Designing a minibinder against HypA

The binder covers the C-terminal strand and tail of HypA, along with one side of a neighbouring helix. HypA is a hydrogenase maturation factor, here from Pseudomonadota. All structures and binding outcomes below are computed predictions, and none comes from an assay.

Target sequence: MHELSVCQSILSQVETIAQQHQATAVTLIQLKIGSLSGVETPLLINAWTIASADTIAAEARLEIEEMPITIYCPSCDRESSAKANRMVCSHCGEWRTQLVSGDEMLLQSIELDKPTERENV

Starting design, 71 residues: QNPEKKYVDKFLKLFKSKAKKSGKDVKFRARIREKDEDGNEIVYVFDLYYKKNKNGKFKYDLSFRIIIHFN

Predicted complex (target, then binder):
Amino acid sequence: MHELSVCQSILSQVETIAQQHQATAVTLIQLKIGSLSGVETPLLINAWTIASADTIAAEARLEIEEMPITIYCPSCDRESSAKANRMVCSHCGEWRTQLVSGDEMLLQSIELDKPTERENV
Amino acid sequence: QNPEKKYVDKFLKLFKSKAKKSGKDVKFRARIREKDEDGNEIVYVFDLYYKKNKNGKFKYDLSFRIIIHFN
């Protein structure tokens, strides 16, 4: 499953960072997912439950920001919204546009917990 | 090496002194923002609680969170 492979990649990155900081838990993971990424958000959430089980991230909240499709028109020097089946400038109809946003599959942020330290002084 | 340990040591030293001077329980939260070499923002959040036990000595609990915003 494509979404499970994406989750395993995210988990690998997060576990590496958590190890570098000697964290005991990952508590929050924030993602940016574009509609052109090939990732279905509901499937990703289900796959995350499976992939994160019994890991440092098992109790992490997963928050997903869905990114809209935005294009740049070189003829107008403007950005506009687009649909996957119609990637044309809404201002002038130029079809030779450049994707600005909508294909993201990014780790935006994480939150880590560290062990509580106790000492008698 | 734990790169955030310098901040932990700095705050523990400071608040051990403050707690001993006041003679009272102390609660403290600090946030430190820095950037790593890749341009990510790293926020260190410390929650420190000094309390006096019945023997007149201080105990402390330090909890610590790290928030990383990727570039």

The binder's third strand pairs with the target through backbone hydrogen bonds, running from binder Tyr60 opposite target Glu119 to binder Phe70 opposite target Gln108. The binder's helix also reaches the target. Each trial makes one or more swaps in the baseline, the best design so far.

Trial 1. I66L is predicted to leave binding about the same. Leucine keeps the backbone bond to target Leu112 and packs against His21 and Leu112, though it loses isoleucine's contact with Lys114. Either hydrophobic shape seems to fit, and Ile66 stays.

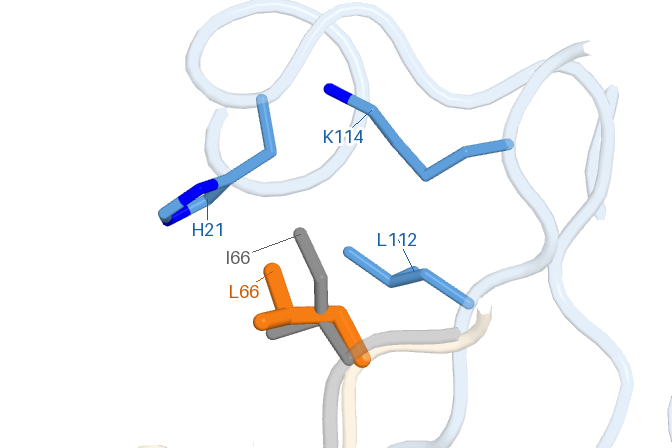
I66L beside target His21, Leu112 and Lys114, with the old side chain gray, the new one orange and target residues blue. Dashes in these pictures mark polar contacts in a single prediction; the text goes by what most predictions agree on, which may be fewer bonds.

Trial 2. V8I makes no real difference to predicted binding. Val8, in the binder's helix, only grazes target Glu117, and isoleucine finds no lasting contact. The baseline is unchanged.

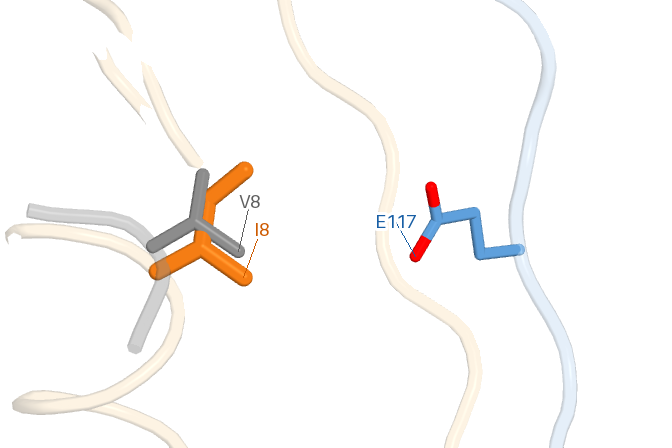
V8I near target Glu117.

Trial 3. With D61E, predicted binding holds steady. Both acids on the third strand lie against target Arg118 and form a salt bridge with it, so the extra length adds nothing evident. Asp61 is retained.

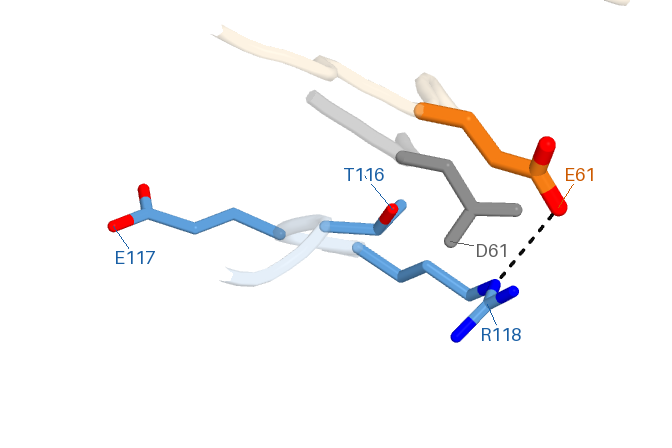
D61E with target Thr116, Glu117 and Arg118.

Trial 4. I68K is predicted to weaken binding severely. Ile68 packs against target Ile110 and bonds to its backbone, while the lysine variant cannot be placed on the target with confidence. Putting a charge against this hydrophobic surface is the likely cost, and the swap is dropped.

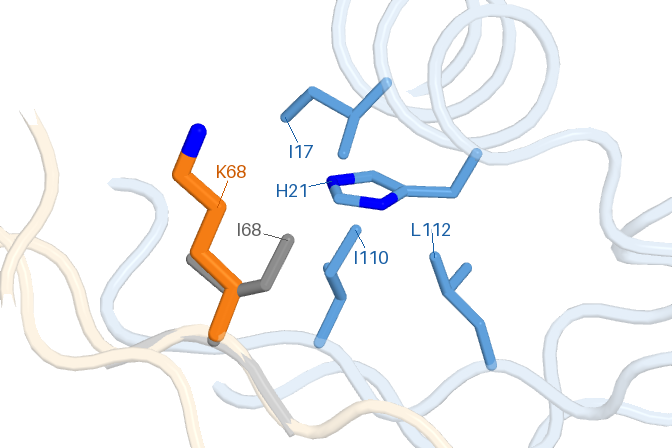
I68K with target Ile17, His21, Ile110 and Leu112.

Trial 5. S63E is predicted to strengthen binding and becomes the baseline. Serine and glutamate both just brush target Thr116 from the third strand, so the contacts do not explain the gain.

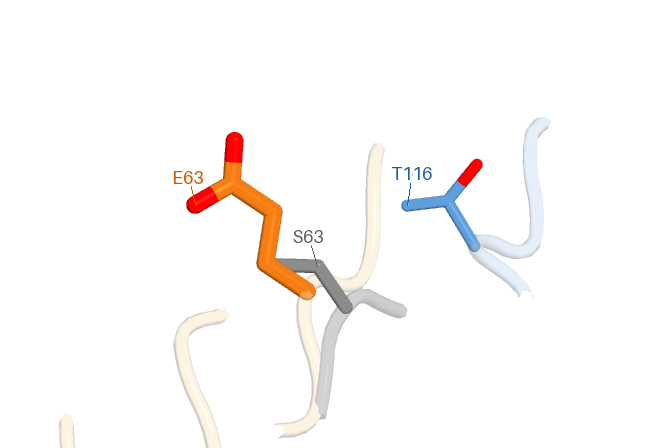
S63E next to target Thr116.

Trial 6. Together, E63I, F64L and I67L are predicted to weaken binding. Their contacts persist: position 63 skims target Thr116, 64 holds Lys114, and 67 rests on Glu111. Elsewhere, binder Glu4 loses a hydrogen bond to target His21 while a few other contacts form. Giving up Glu63 may matter, but no single swap can be blamed, and none is kept.

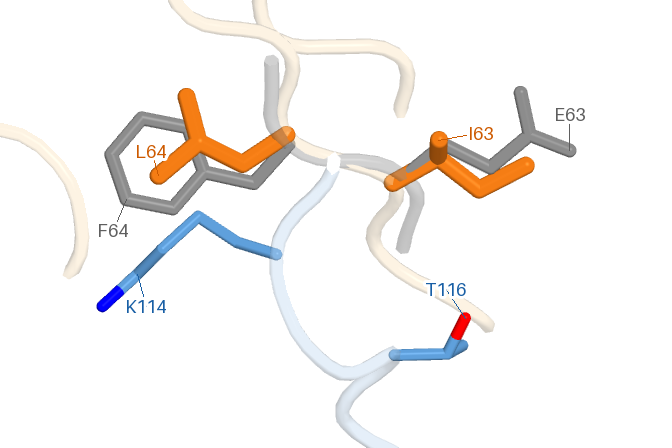
F64L and E63I with target Lys114 and Thr116.

Trial 7. K59Q is predicted to strengthen binding. Lys59, early in the third strand, holds a positive charge close to target Arg118. Neutral glutamine packs against that arginine instead, and binder Leu62 gains packing on Glu117. Relief of charge repulsion is a plausible cause, and Gln59 joins the baseline.

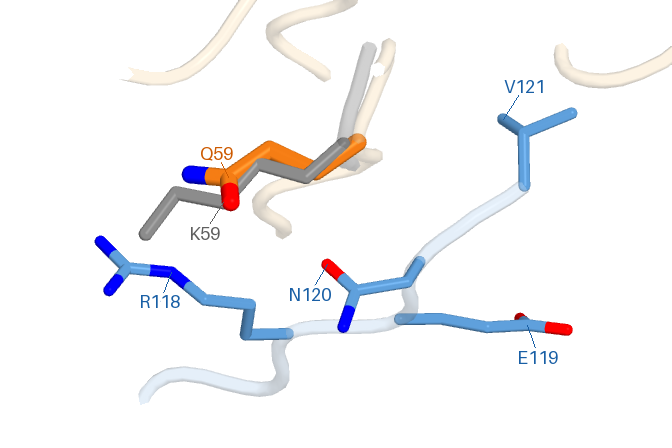
K59Q with target Arg118, Glu119, Asn120 and Val121.

Trial 8. The combination V8A, D61E and F64T is predicted to strengthen binding, and all three carry forward. Position 8 has no stable target contact before or after. Glu61 keeps the salt bridge to target Arg118 and adds packing on Thr116, while Thr64 preserves phenylalanine's backbone bond and packing with Lys114. Binder Glu4 now packs on Lys114 too, and Gln59 bonds to Asn120, although Phe58 loses its hold on Val121 and Arg65 its salt bridge to Glu111. A smaller residue at 64 may make room around Lys114, but the credit belongs to the set, and D61E alone was neutral earlier.

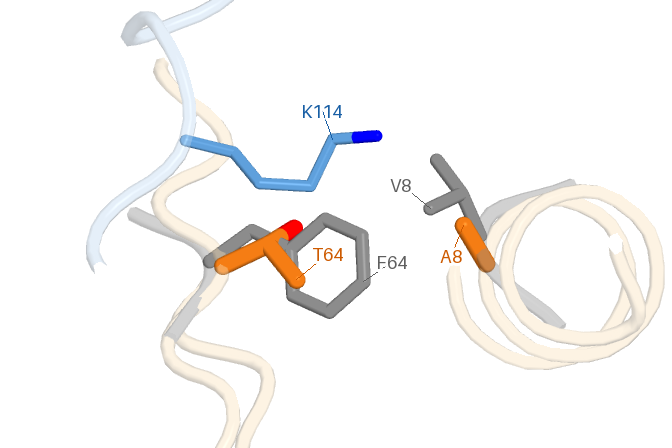
F64T and V8A, shown with target Lys114.

Trial 9. E61R, E63A and I68H are jointly predicted to weaken binding. Arg61 replaces the salt bridge to target Arg118 with a like-charge encounter, and Ala63 no longer reaches Thr116. His68 retains the backbone bond to Ile110, but its side chain packs on Ile17 instead. Repulsion and poorer hydrophobic packing could both contribute, and the set is discarded.

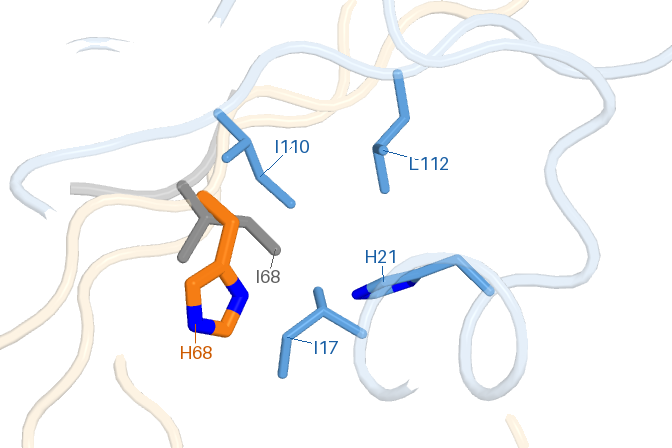
I68H with target Ile17, His21, Ile110 and Leu112.

Trial 10. L12K has little effect on predicted binding. Leu12 in the helix has no lasting target contact, whereas lysine forms a salt bridge with target Glu117. Binder Arg65 also regains its bridge, but Glu4, Tyr60 and Glu61 each lose a contact, perhaps cancelling the benefit. Leu12 stays.

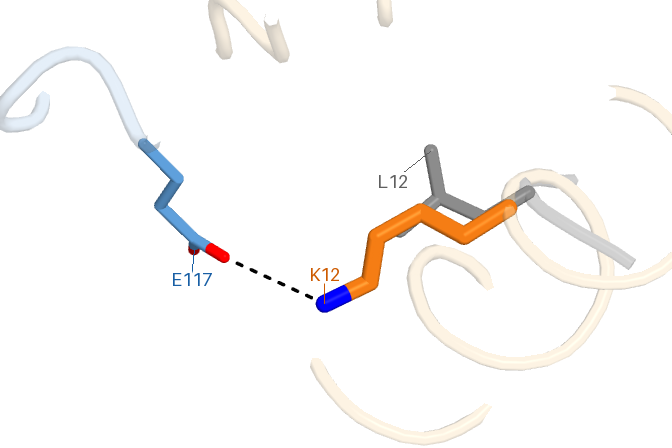
L12K and target Glu117.

Trial 11. I66L, tried on the current baseline, again leaves predicted binding essentially unchanged. This time leucine reproduces all of isoleucine's contacts with target His21, Leu112 and Lys114. The two look interchangeable here, and Ile66 remains.

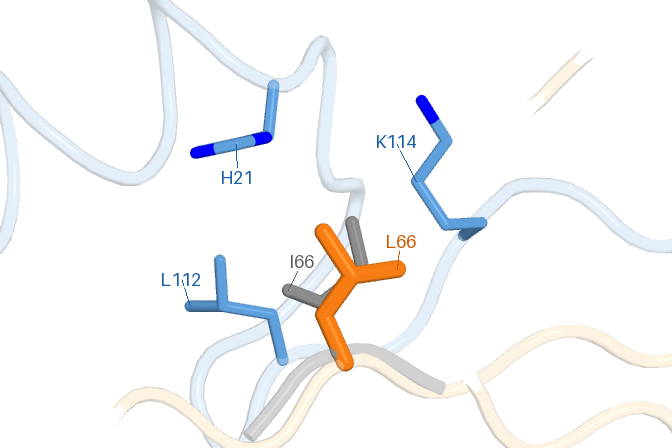
I66L among target His21, Leu112 and Lys114.

Trial 12. L62F, I66L and I68D together are predicted to weaken binding drastically. The original residues pair with target Glu117, Leu112 and Ile110 respectively, but the variant yields no reliable bound arrangement. Since I66L alone is tolerated and lysine at 68 was also very damaging, Asp68 is the main suspect, though Phe62 is untested alone. None is adopted.

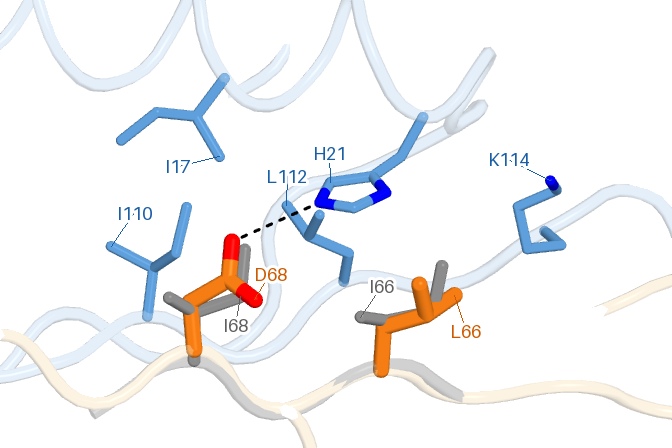
I66L and I68D with target Ile17, His21, Ile110, Leu112 and Lys114.

Trial 13. T64Y is predicted to weaken binding. Tyrosine keeps threonine's backbone bond and packing with target Lys114, but binder Glu4 stops packing on that lysine, while Glu63 and Arg65 gain contacts. The ring may crowd Glu4, which would fit that packing having appeared when Phe64 was replaced in trial 8. Thr64 stays.

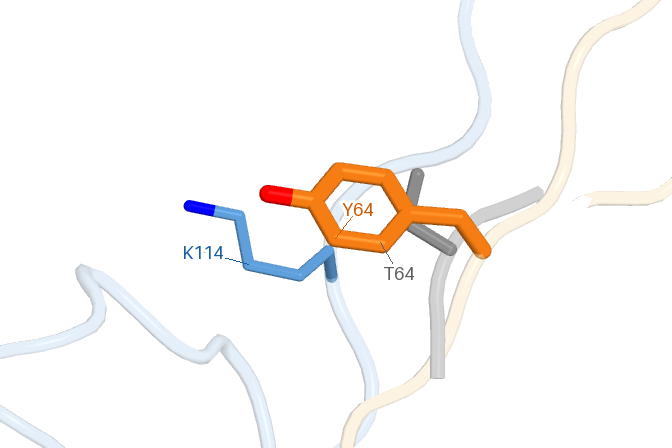
T64Y against target Lys114.

Trial 14. Predicted binding is about level after F58N. Phe58, near the start of the third strand, hardly reaches target Val121, whereas asparagine packs on it and forms a backbone bond. Binder Asn53 and Arg65 also gain contacts, and Tyr60 loses packing on Glu119. Extra contact at the tail's tip apparently counts for little, and the baseline stands.

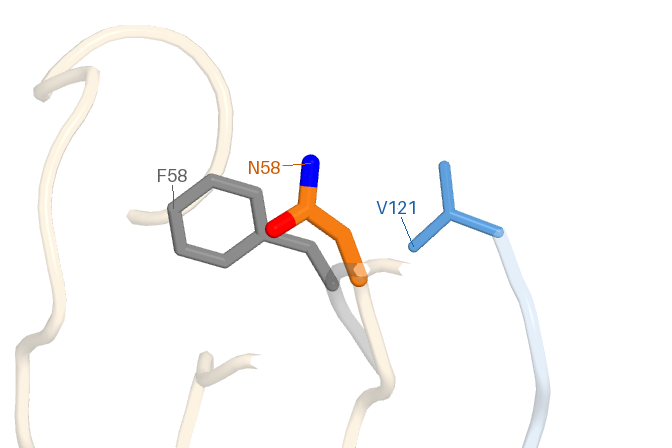
F58N beside target Val121.

Trial 15. H69S is predicted neither to strengthen nor to weaken binding appreciably. His69 packs on target Ser109, while the smaller serine only skims Gln108 and Ser109. This side-chain contact seems dispensable, but the swap is not taken up.

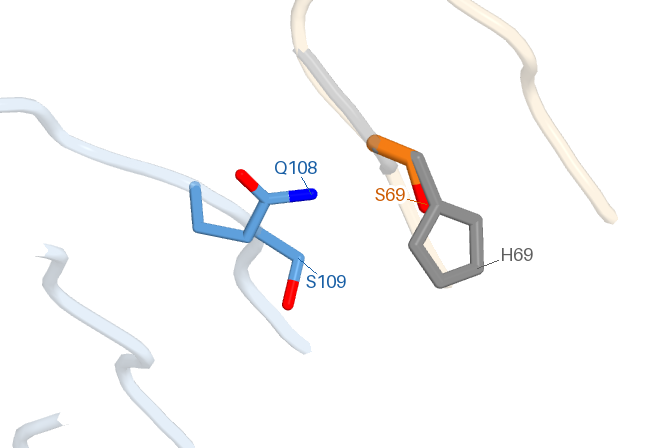
H69S with target Gln108 and Ser109.

Trial 16. E4F is predicted to weaken binding. From the helix, Glu4 hydrogen-bonds to target His21 and both packs against Lys114 and forms a salt bridge with it. Phenylalanine keeps none of this, although binder Ile42 now touches His21. The His21 bond also disappears in neutral trials 10 and 11, so losing Lys114 is the likelier cause. Glu4 is retained.

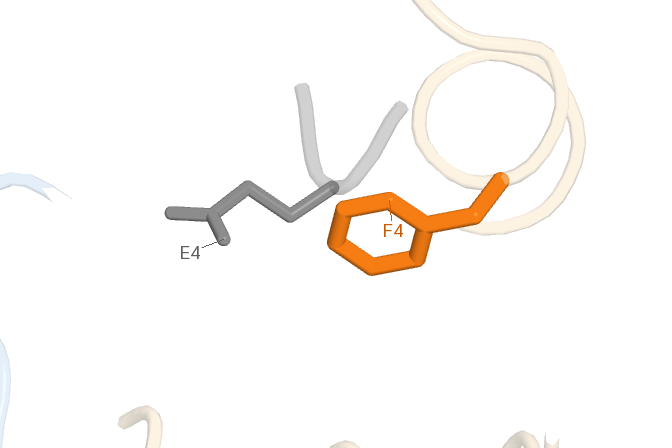
E4F, with the old binder laid onto the new pose and no target residue close enough to draw.

The best design is the one from trial 8, carrying V8A, K59Q, D61E, S63E and F64T. Its modelled interface is confident, and it is predicted to bind far more strongly than the starting design.

Final design: QNPEKKYADKFLKLFKSKAKKSGKDVKFRARIREKDEDGNEIVYVFDLYYKKNKNGKFQYELETRIIIHFN

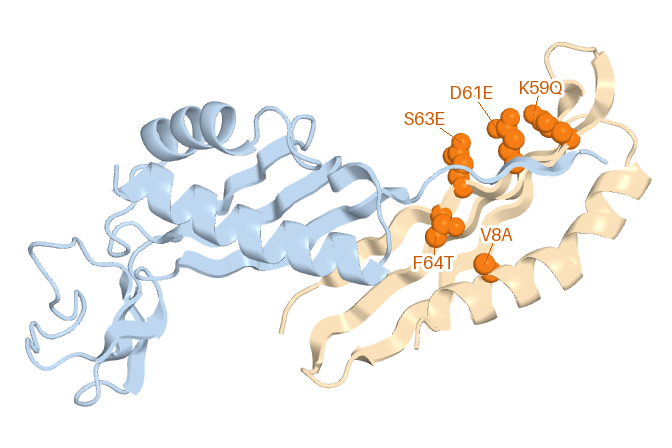
The final complex, with the target pale blue, the binder pale orange and side chains that differ from the start as orange spheres.

For this target, the predictions favor a paired strand with backbone bonds from binder positions 60, 62, 64, 66, 68 and 70. One end should be hydrophobic: isoleucine at 68 against target Ile110, and isoleucine or leucine at 66 against His21 and Leu112. Binder Phe70 and Tyr60 pack extensively at the two ends, though neither was varied.

Around target Lys114, Thr116 and Arg118, the favored binder residues are acidic or neutral and polar: glutamate at 4 and 63, either acid at 61, glutamine at 59 and compact threonine at 64. Positions 12, 58 and 69 tolerate the swaps tried. Above all, the predictions argue against a charge at 68. They also disfavor positive charges facing Arg118, tyrosine at 64, and replacing the acid at 4 with an aromatic ring.